# Fitting a minibinder to a bacterial DUF4259 domain

The chemical problem at this site was to cover a spread of aromatic and aliphatic side chains, on both helices and loops, while accommodating the histidines and other polar groups among them. The target was a bacterial DUF4259 domain-containing protein, and the binder had 67 residues.

Target sequence: MGDWGNNPWDNDAAADWFHRFWSDTDKSNFEFLISEINNFNPDTDRYDAVRAACYILQTLGIPHVWPVKHLDILKETLEKALLILTNMINPPNDKWLFLEDCDDEMLHAISEQITAIKLRLEELA

Starting binder: SEIERLKREIRELYREIVRLAEIRPLTDETRERTQALADELFAKAKRLVEVAEEQGLSLAEVAFFLN

This is the structural model for those sequences.
């Protein structure tokens, strides 16, 4: 049982990631998200988990929503998310070959995330 | 159901958050209102996860509620 759709929430890794994120009752959930994206290592980290982190960033990465103490790195975090998602669909090397034999629906779903991240970046400009 | 009510409320909170984020000029009042809505959204999302676990439902049902 790995996934049931192509959205960033349609798999077990995303479900686990969202459970951790939404269950946190203190400030550490945003630190967890920022670390997942900014310290993403394609050799060891799960692409489904970072897709879930990117989903929270694309939806809540708004300056008036984002924690004030992390506003100084919001743009950098959005830029890193964009790079990670772009590397998933256009791997620069073998470390990024996560989507072998994926269908067009998965590529479309990731491309929608890329578009949303770009919009958040444009709003910061 | 409580699950469906929470999903609907979360989506409405998110829509208002996005609407407020578009308002210019960016005032402290708008920021405070937006943060209050975000806090409420987080509380409801946490409650949704709790209810889903209590009912033995898949946590994947939580993941799509923001859209």
């Amino acid at each position: 049982m790995g996934d049931w759709g192509n959205n960033p929430w349609d798999n077990d890794a995303a479900a686990d990631w969202f459970h951790r994120f939404w269950s946190d009752t203190d400030k550490s959930n945003f630190e967890f998200l920022i670390s997942e994206i900014n310290n993403f290592n394609p050799d060891t980290d799960r692409y489904d988990a970072v897709r879930a982190a990117c989903y929270i960033l694309q939806t809540l990465g708004i300056p008036h929503v984002w924690p004030v103490k992390h506003l100084d790195i919001l743009k950098e975090t959005l830029e890193k998310a964009l790079l990670i998602l772009t590397n998933m669909i256009n791997p620069p090397n073998d470390k990024w070959l996560f989507l072998e034999d994926c269908d067009d629906e998965m590529l479309h779903a990731i491309s929608e995330q890329i578009t949303a991240i770009k919009l958040r970046l444009e709003e910061l400009a | 159901s409580e699950i469906e009510r929470l999903k609907r409320e979360i989506r409405e909170l998110y829509r208002e958050i996005v609407r407020l984020a578009e308002i210019r000029p960016l005032t402290d009042e708008t920021r405070e209102r937006t943060q209050a809505l975000a806090d409420e959204l987080f509380a409801k999302a946490k409650r949704l996860v709790e209810v889903a676990e209590e009912q033995g439902l898949s946590l994947a049902e939580v993941a799509f509620f923001l859209n």

The binder met the target with two helices, the loop between them and a C-terminal tail. All structures and binding effects here came from computation, and none was measured.

## 1. K46→R

Introducing K46→R into the binder lowered its predicted affinity. K46, on helix 2, had lain against target T25. Arginine kept the charge but had a broader tip, which may have fitted poorly, though the variant gave no reliable pose to inspect.

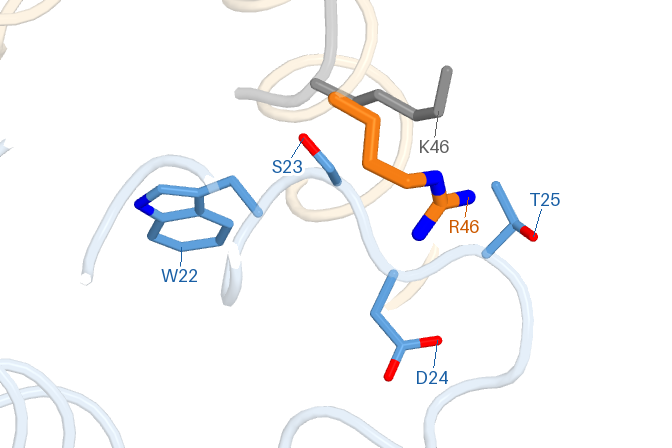
K46→R near target W22, S23, D24 and T25, with the old side chain gray, the new one orange and target residues blue. Each close-up shows one of several predicted models, with close polar atoms joined by dashes; a bond that most other predictions lack is treated as absent in the text.

## 2. E53→R/A63→N

The E53→R/A63→N variant was set against the starting design, and its predicted binding was inferior. E53 on helix 2 had hydrogen-bonded to target H19, and A63 in the tail had touched target F18. The placement became uncertain, and either the charge reversal or the polar amide beside an aromatic ring could have been responsible.

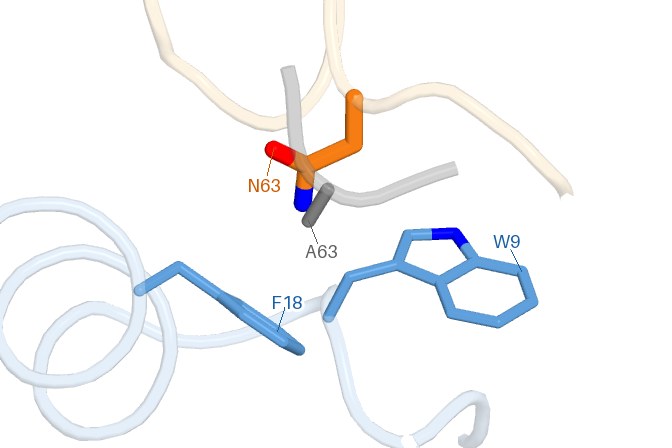
A63→N near target W9 and F18.

## 3. R31→L

With R31→L, the modelled hold on the target loosened. R31 on helix 2 had both rested on target H64 and hydrogen-bonded to it. Leucine could form no such bond, a possible cause, although no dependable pose emerged.

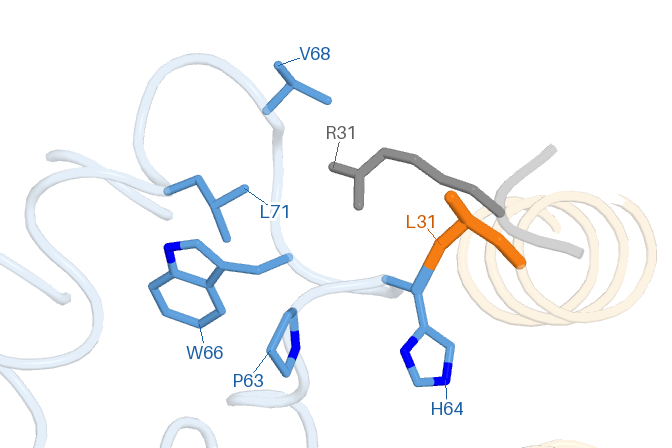
R31→L near target P63, H64, W66 and L71.

## 4. T34→S/F65→Y

Introducing T34→S/F65→Y raised predicted affinity greatly, making this the best design so far. On helix 2, the smaller S34 still touched target H64. In the tail, F65 had lain on target W22, whereas Y65 lay on W9, which binder F64 and N67 left.

Binder L59 also reached target A15 and F18, and the backbone of binder L66 hydrogen-bonded to target Y55, while the E53 bond to H19 was lost. The tail seemed to have settled differently, but neither mutation could be credited alone.

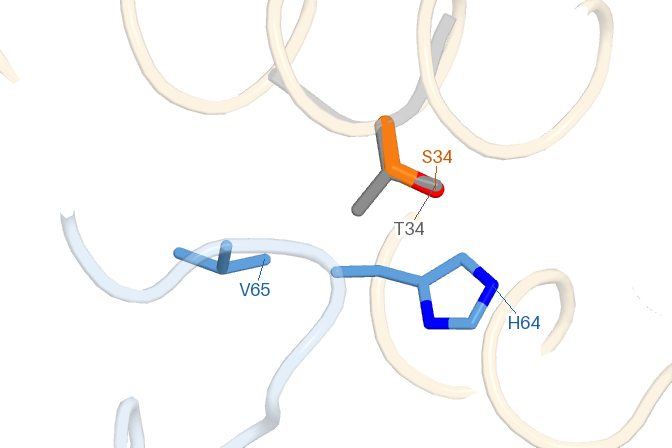
T34→S beside target H64 and V65.

## 5. A38→I

Against the best design so far, the A38→I variant was predicted to bind far more weakly. A38 on helix 2 had sat against target V65. No trustworthy pose remained, but a branched side chain plausibly crowded a space suited to a methyl group.

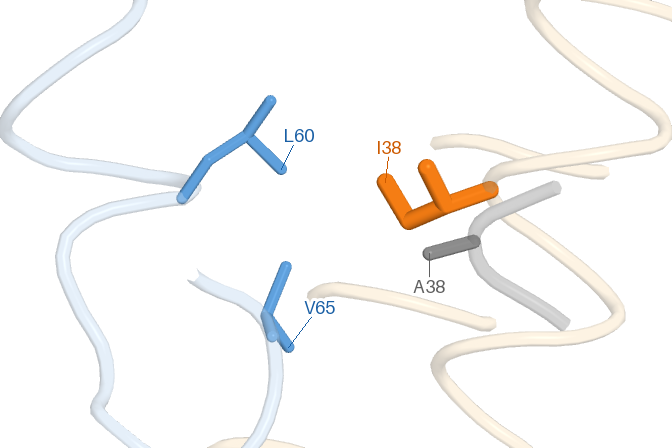
A38→I beside target L60 and V65.

## 6. E53→D

With E53→D, the predicted hold tightened, and the mutation was carried forward. E53 had by then only grazed target H19, whereas D53 pressed against it and formed a hydrogen bond. Shortening the side chain by one methylene apparently put the carboxylate at a better distance from the imidazole.

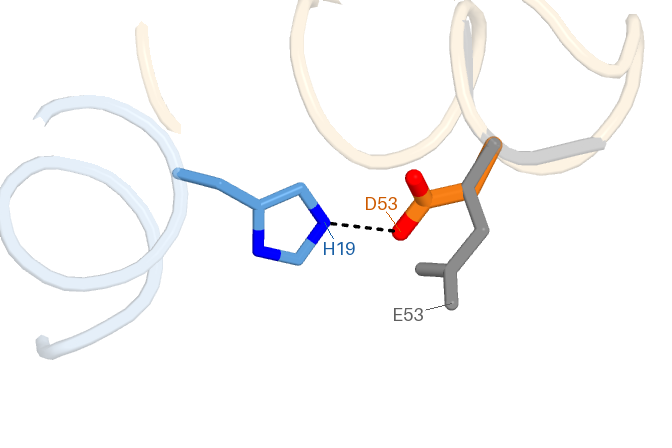
E53→D beside target H19.

## 7. K46→Y

Introducing K46→Y sharply lowered predicted affinity. In the best design so far, K46 lay along target S23 and T25. The variant could not be placed with confidence; like arginine, tyrosine may have been too broad for a spot occupied by a slender chain.

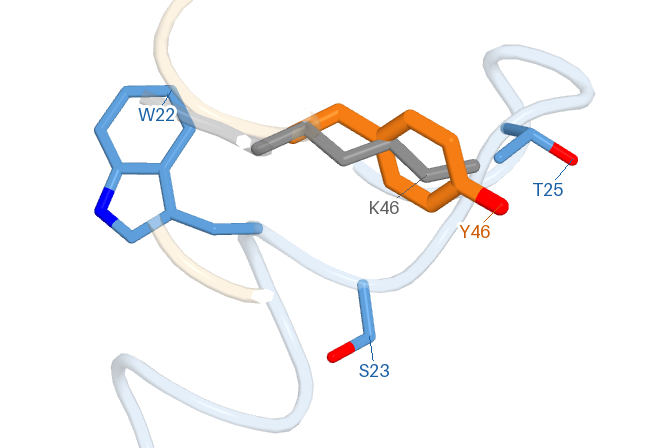
K46→Y near target W22, S23 and T25.

## 8. R31→L

The R31→L variant, now built on the best design so far, was far inferior in predicted binding. R31 had only brushed target H64, and L31 sat against it. Binder A21 and L66 gained contact with target H64 and W22 respectively, while binder E61 left target W4. These shifts did not explain so large a drop, and a lost arginine hydrogen bond could not account for both results at this position.

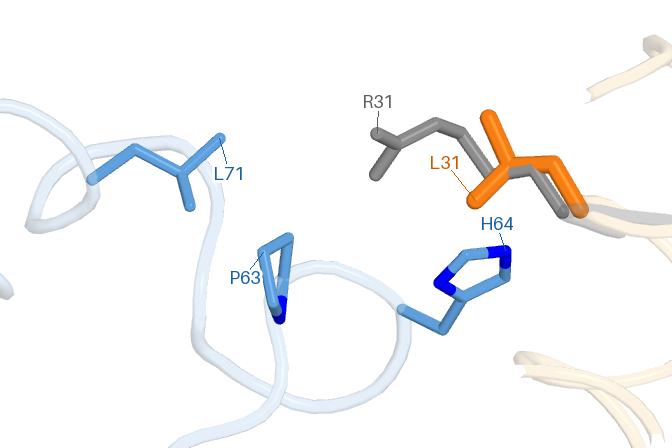
R31→L near target P63, H64 and L71.

## 9. F42→M

With F42→M, the modelled hold was essentially unchanged, and F42 was retained. This helix 2 residue had nestled among target F21, W22, F30 and L60, and methionine reached all but L60. Hydrophobic bulk therefore seemed to matter more here than an aromatic ring.

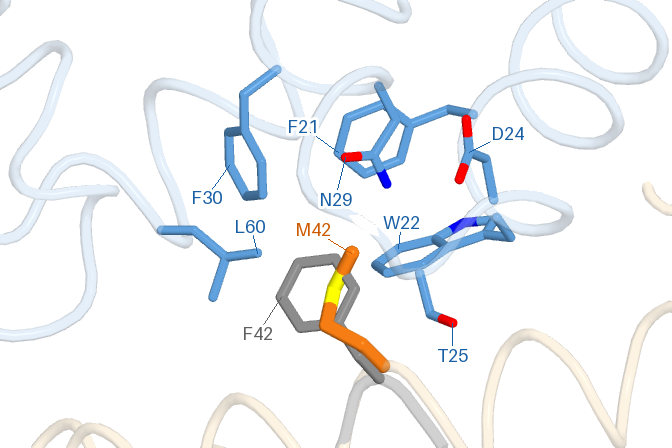
F42→M among target F21, W22, F30 and L60.

## 10. E61→D/L66→S

Introducing E61→D/L66→S into the tail lowered predicted affinity greatly. E61 had touched target W4, while L66 had covered target T59 and L60 and bonded to Y55 through its backbone. Serine offered little nonpolar surface and aspartate had less reach, but with both changed and no reliable pose, the cause stayed open.

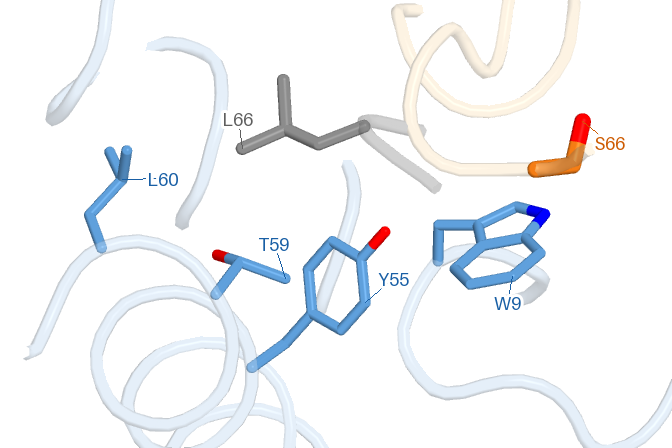
L66→S near target W9, Y55, T59 and L60, with the variant laid onto the earlier design's pose.

## 11. A21→S/Y65→M

The A21→S/Y65→M variant fell below the best design so far in predicted binding. On helix 1, A21 had skimmed target I62 and H64, and S21 leaned on I62. M65 kept tyrosine's contact with target W9 but not with Y55. Binder E61 left target W4, and L66 gained W22. Losing the ring or placing a hydroxyl against isoleucine could each have been costly.

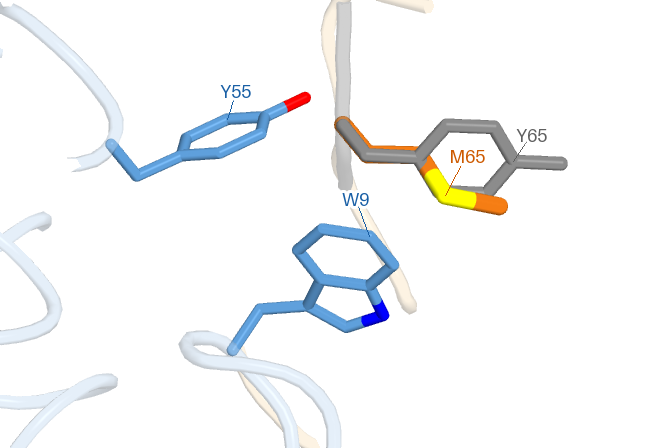
Y65→M beside target W9 and Y55.

## 12. K46→P

With K46→P, the predicted hold loosened greatly. Proline kept the contact with target T25 but lost S23. Binder V49 gained target W22, but binder F42, L59 and E61 lost target F21, A15 and W4 respectively. Proline lacks a backbone NH and probably distorted helix 2, which would explain such scattered losses.

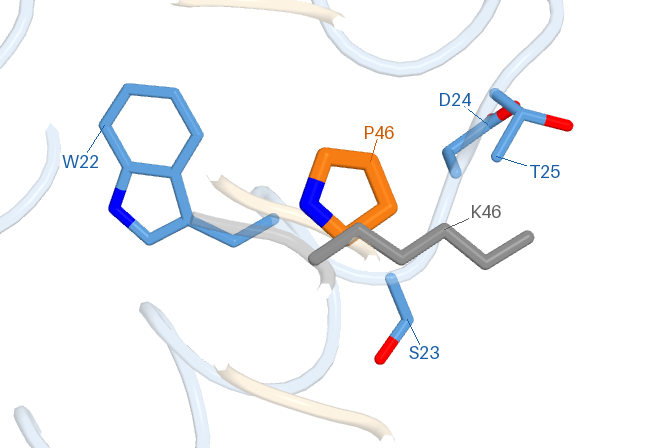
K46→P near target W22, S23, D24 and T25.

## 13. Y14→H/Y65→F

Introducing Y14→H/Y65→F caused a large fall in predicted affinity. Y14 on helix 1 had lain on target T59 and L60, hydrogen-bonding to the T59 backbone and to R120. The shorter histidine kept only the T59 interactions.

F65 moved from target W9 and Y55 to W22, its partner in the starting design. In the rearranged tail, L66 lost target T59 and N67 lost a hydrogen bond to Y55. Either mutation might have driven the fall.

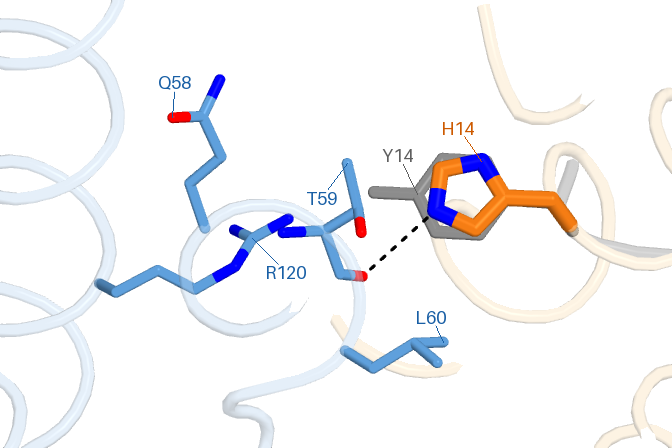
Y14→H near target Q58, T59, L60 and R120.

## 14. S34→G

The S34→G variant surpassed the best design so far in predicted binding and replaced it. S34 had rested on target H64, whereas glycine scarcely met H64 or V65. However, binder L20 now reached H64, and binder Q35 formed a backbone-to-backbone hydrogen bond with H64 and a bond to the backbone of target W66. Removing the side chain apparently let helix 2 approach this loop more closely, outweighing glycine's usual cost in a helix.

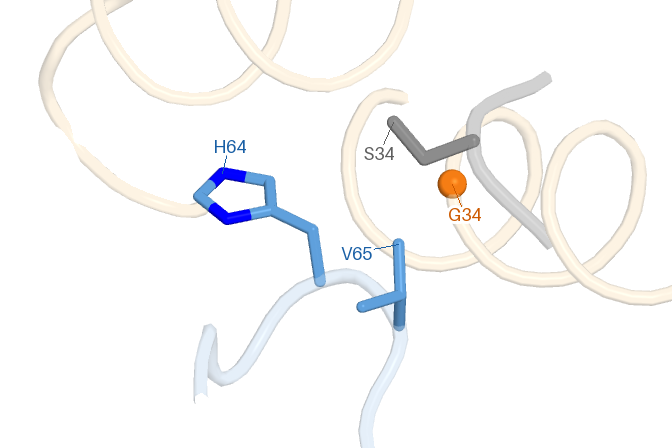
S34→G beside target H64 and V65.

## 15. Y14→F

With Y14→F, the modelled hold loosened sharply. F14 still lay on target T59 and L60 and also reached W22, but the hydrogen bonds to T59 and R120 were gone. Binder I17 and L41 gained target L60, while L66 left T59 and L60, and Q35 lost its bond to target W66. Since only a hydroxyl had been removed, its bonds probably helped position the wider interface.

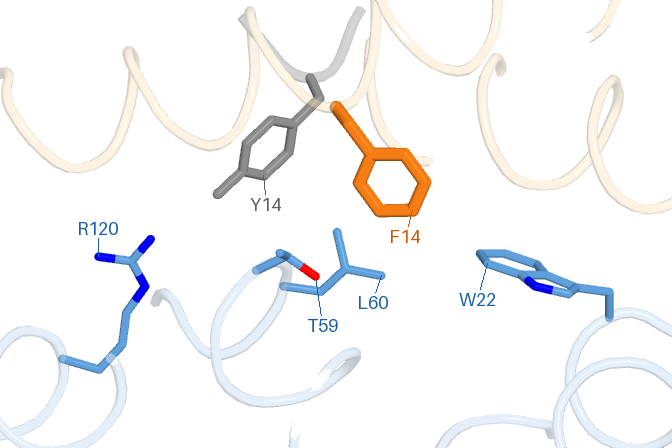
Y14→F near target W22, T59, L60 and R120.

## 16. L26→H/Y65→Q

Introducing L26→H/Y65→Q lowered predicted affinity. H26, in the loop between the helices, still touched target H64, and Q65 still touched target W9. Binder T30 gained a hydrogen bond to H64 and L66 reached target W22, while L59 lost target A15. The more polar replacements may have covered those rings less well, but the contacts did not separate their effects.

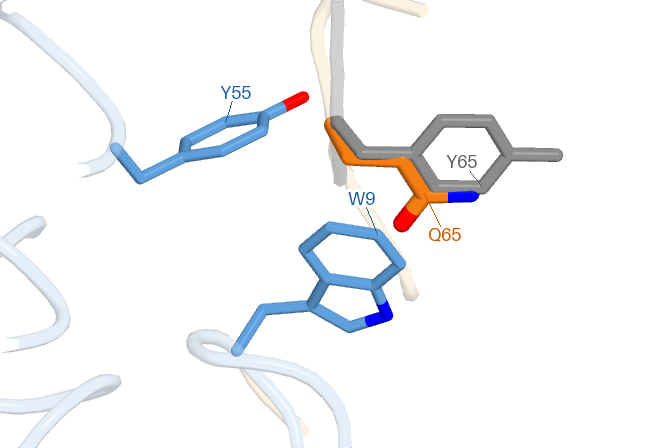
Y65→Q beside target W9 and Y55.

## The resulting design

The best design overall was variant 14, carrying T34→G/E53→D/F65→Y relative to the start. Its interface was modelled with confidence, and its predicted binding was far stronger than that of the starting binder.

Final binder: SEIERLKREIRELYREIVRLAEIRPLTDETRERGQALADELFAKAKRLVEVADEQGLSLAEVAFYLN

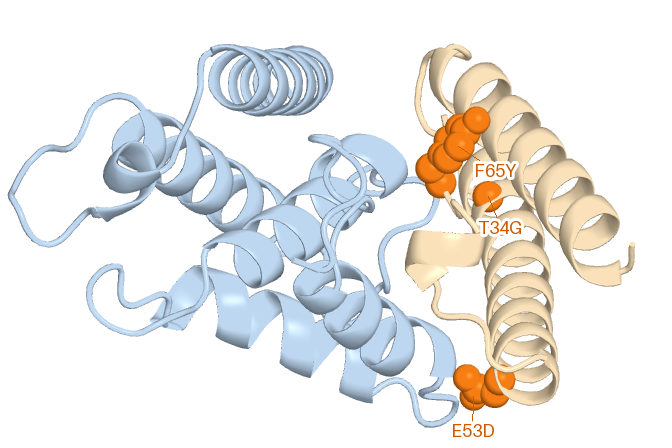
The final complex, with the target pale blue, the binder pale orange and side chains that differ from the start as orange spheres.

## What the predictions favored for this target

The predictions favored a hydrophobic center, with phenylalanine or methionine at binder position 42 against target F21, W22 and F30. Around it, they favored precisely placed polar groups: the Y14 hydroxyl for target T59 and R120, and the short D53 carboxylate for target H19. Facing target H64 and V65, small residues did best, with glycine at 34 and alanine at 38, while Q35 bonded to the target backbone.

In the tail, the favored design placed Y65 on target W9 and L66 on target T59 and L60, although these positions were only changed alongside others. The changes to avoid were added bulk at 38, loss of the hydroxyl at 14, leucine in place of R31, and arginine, tyrosine or proline in place of the slender, helix-compatible K46.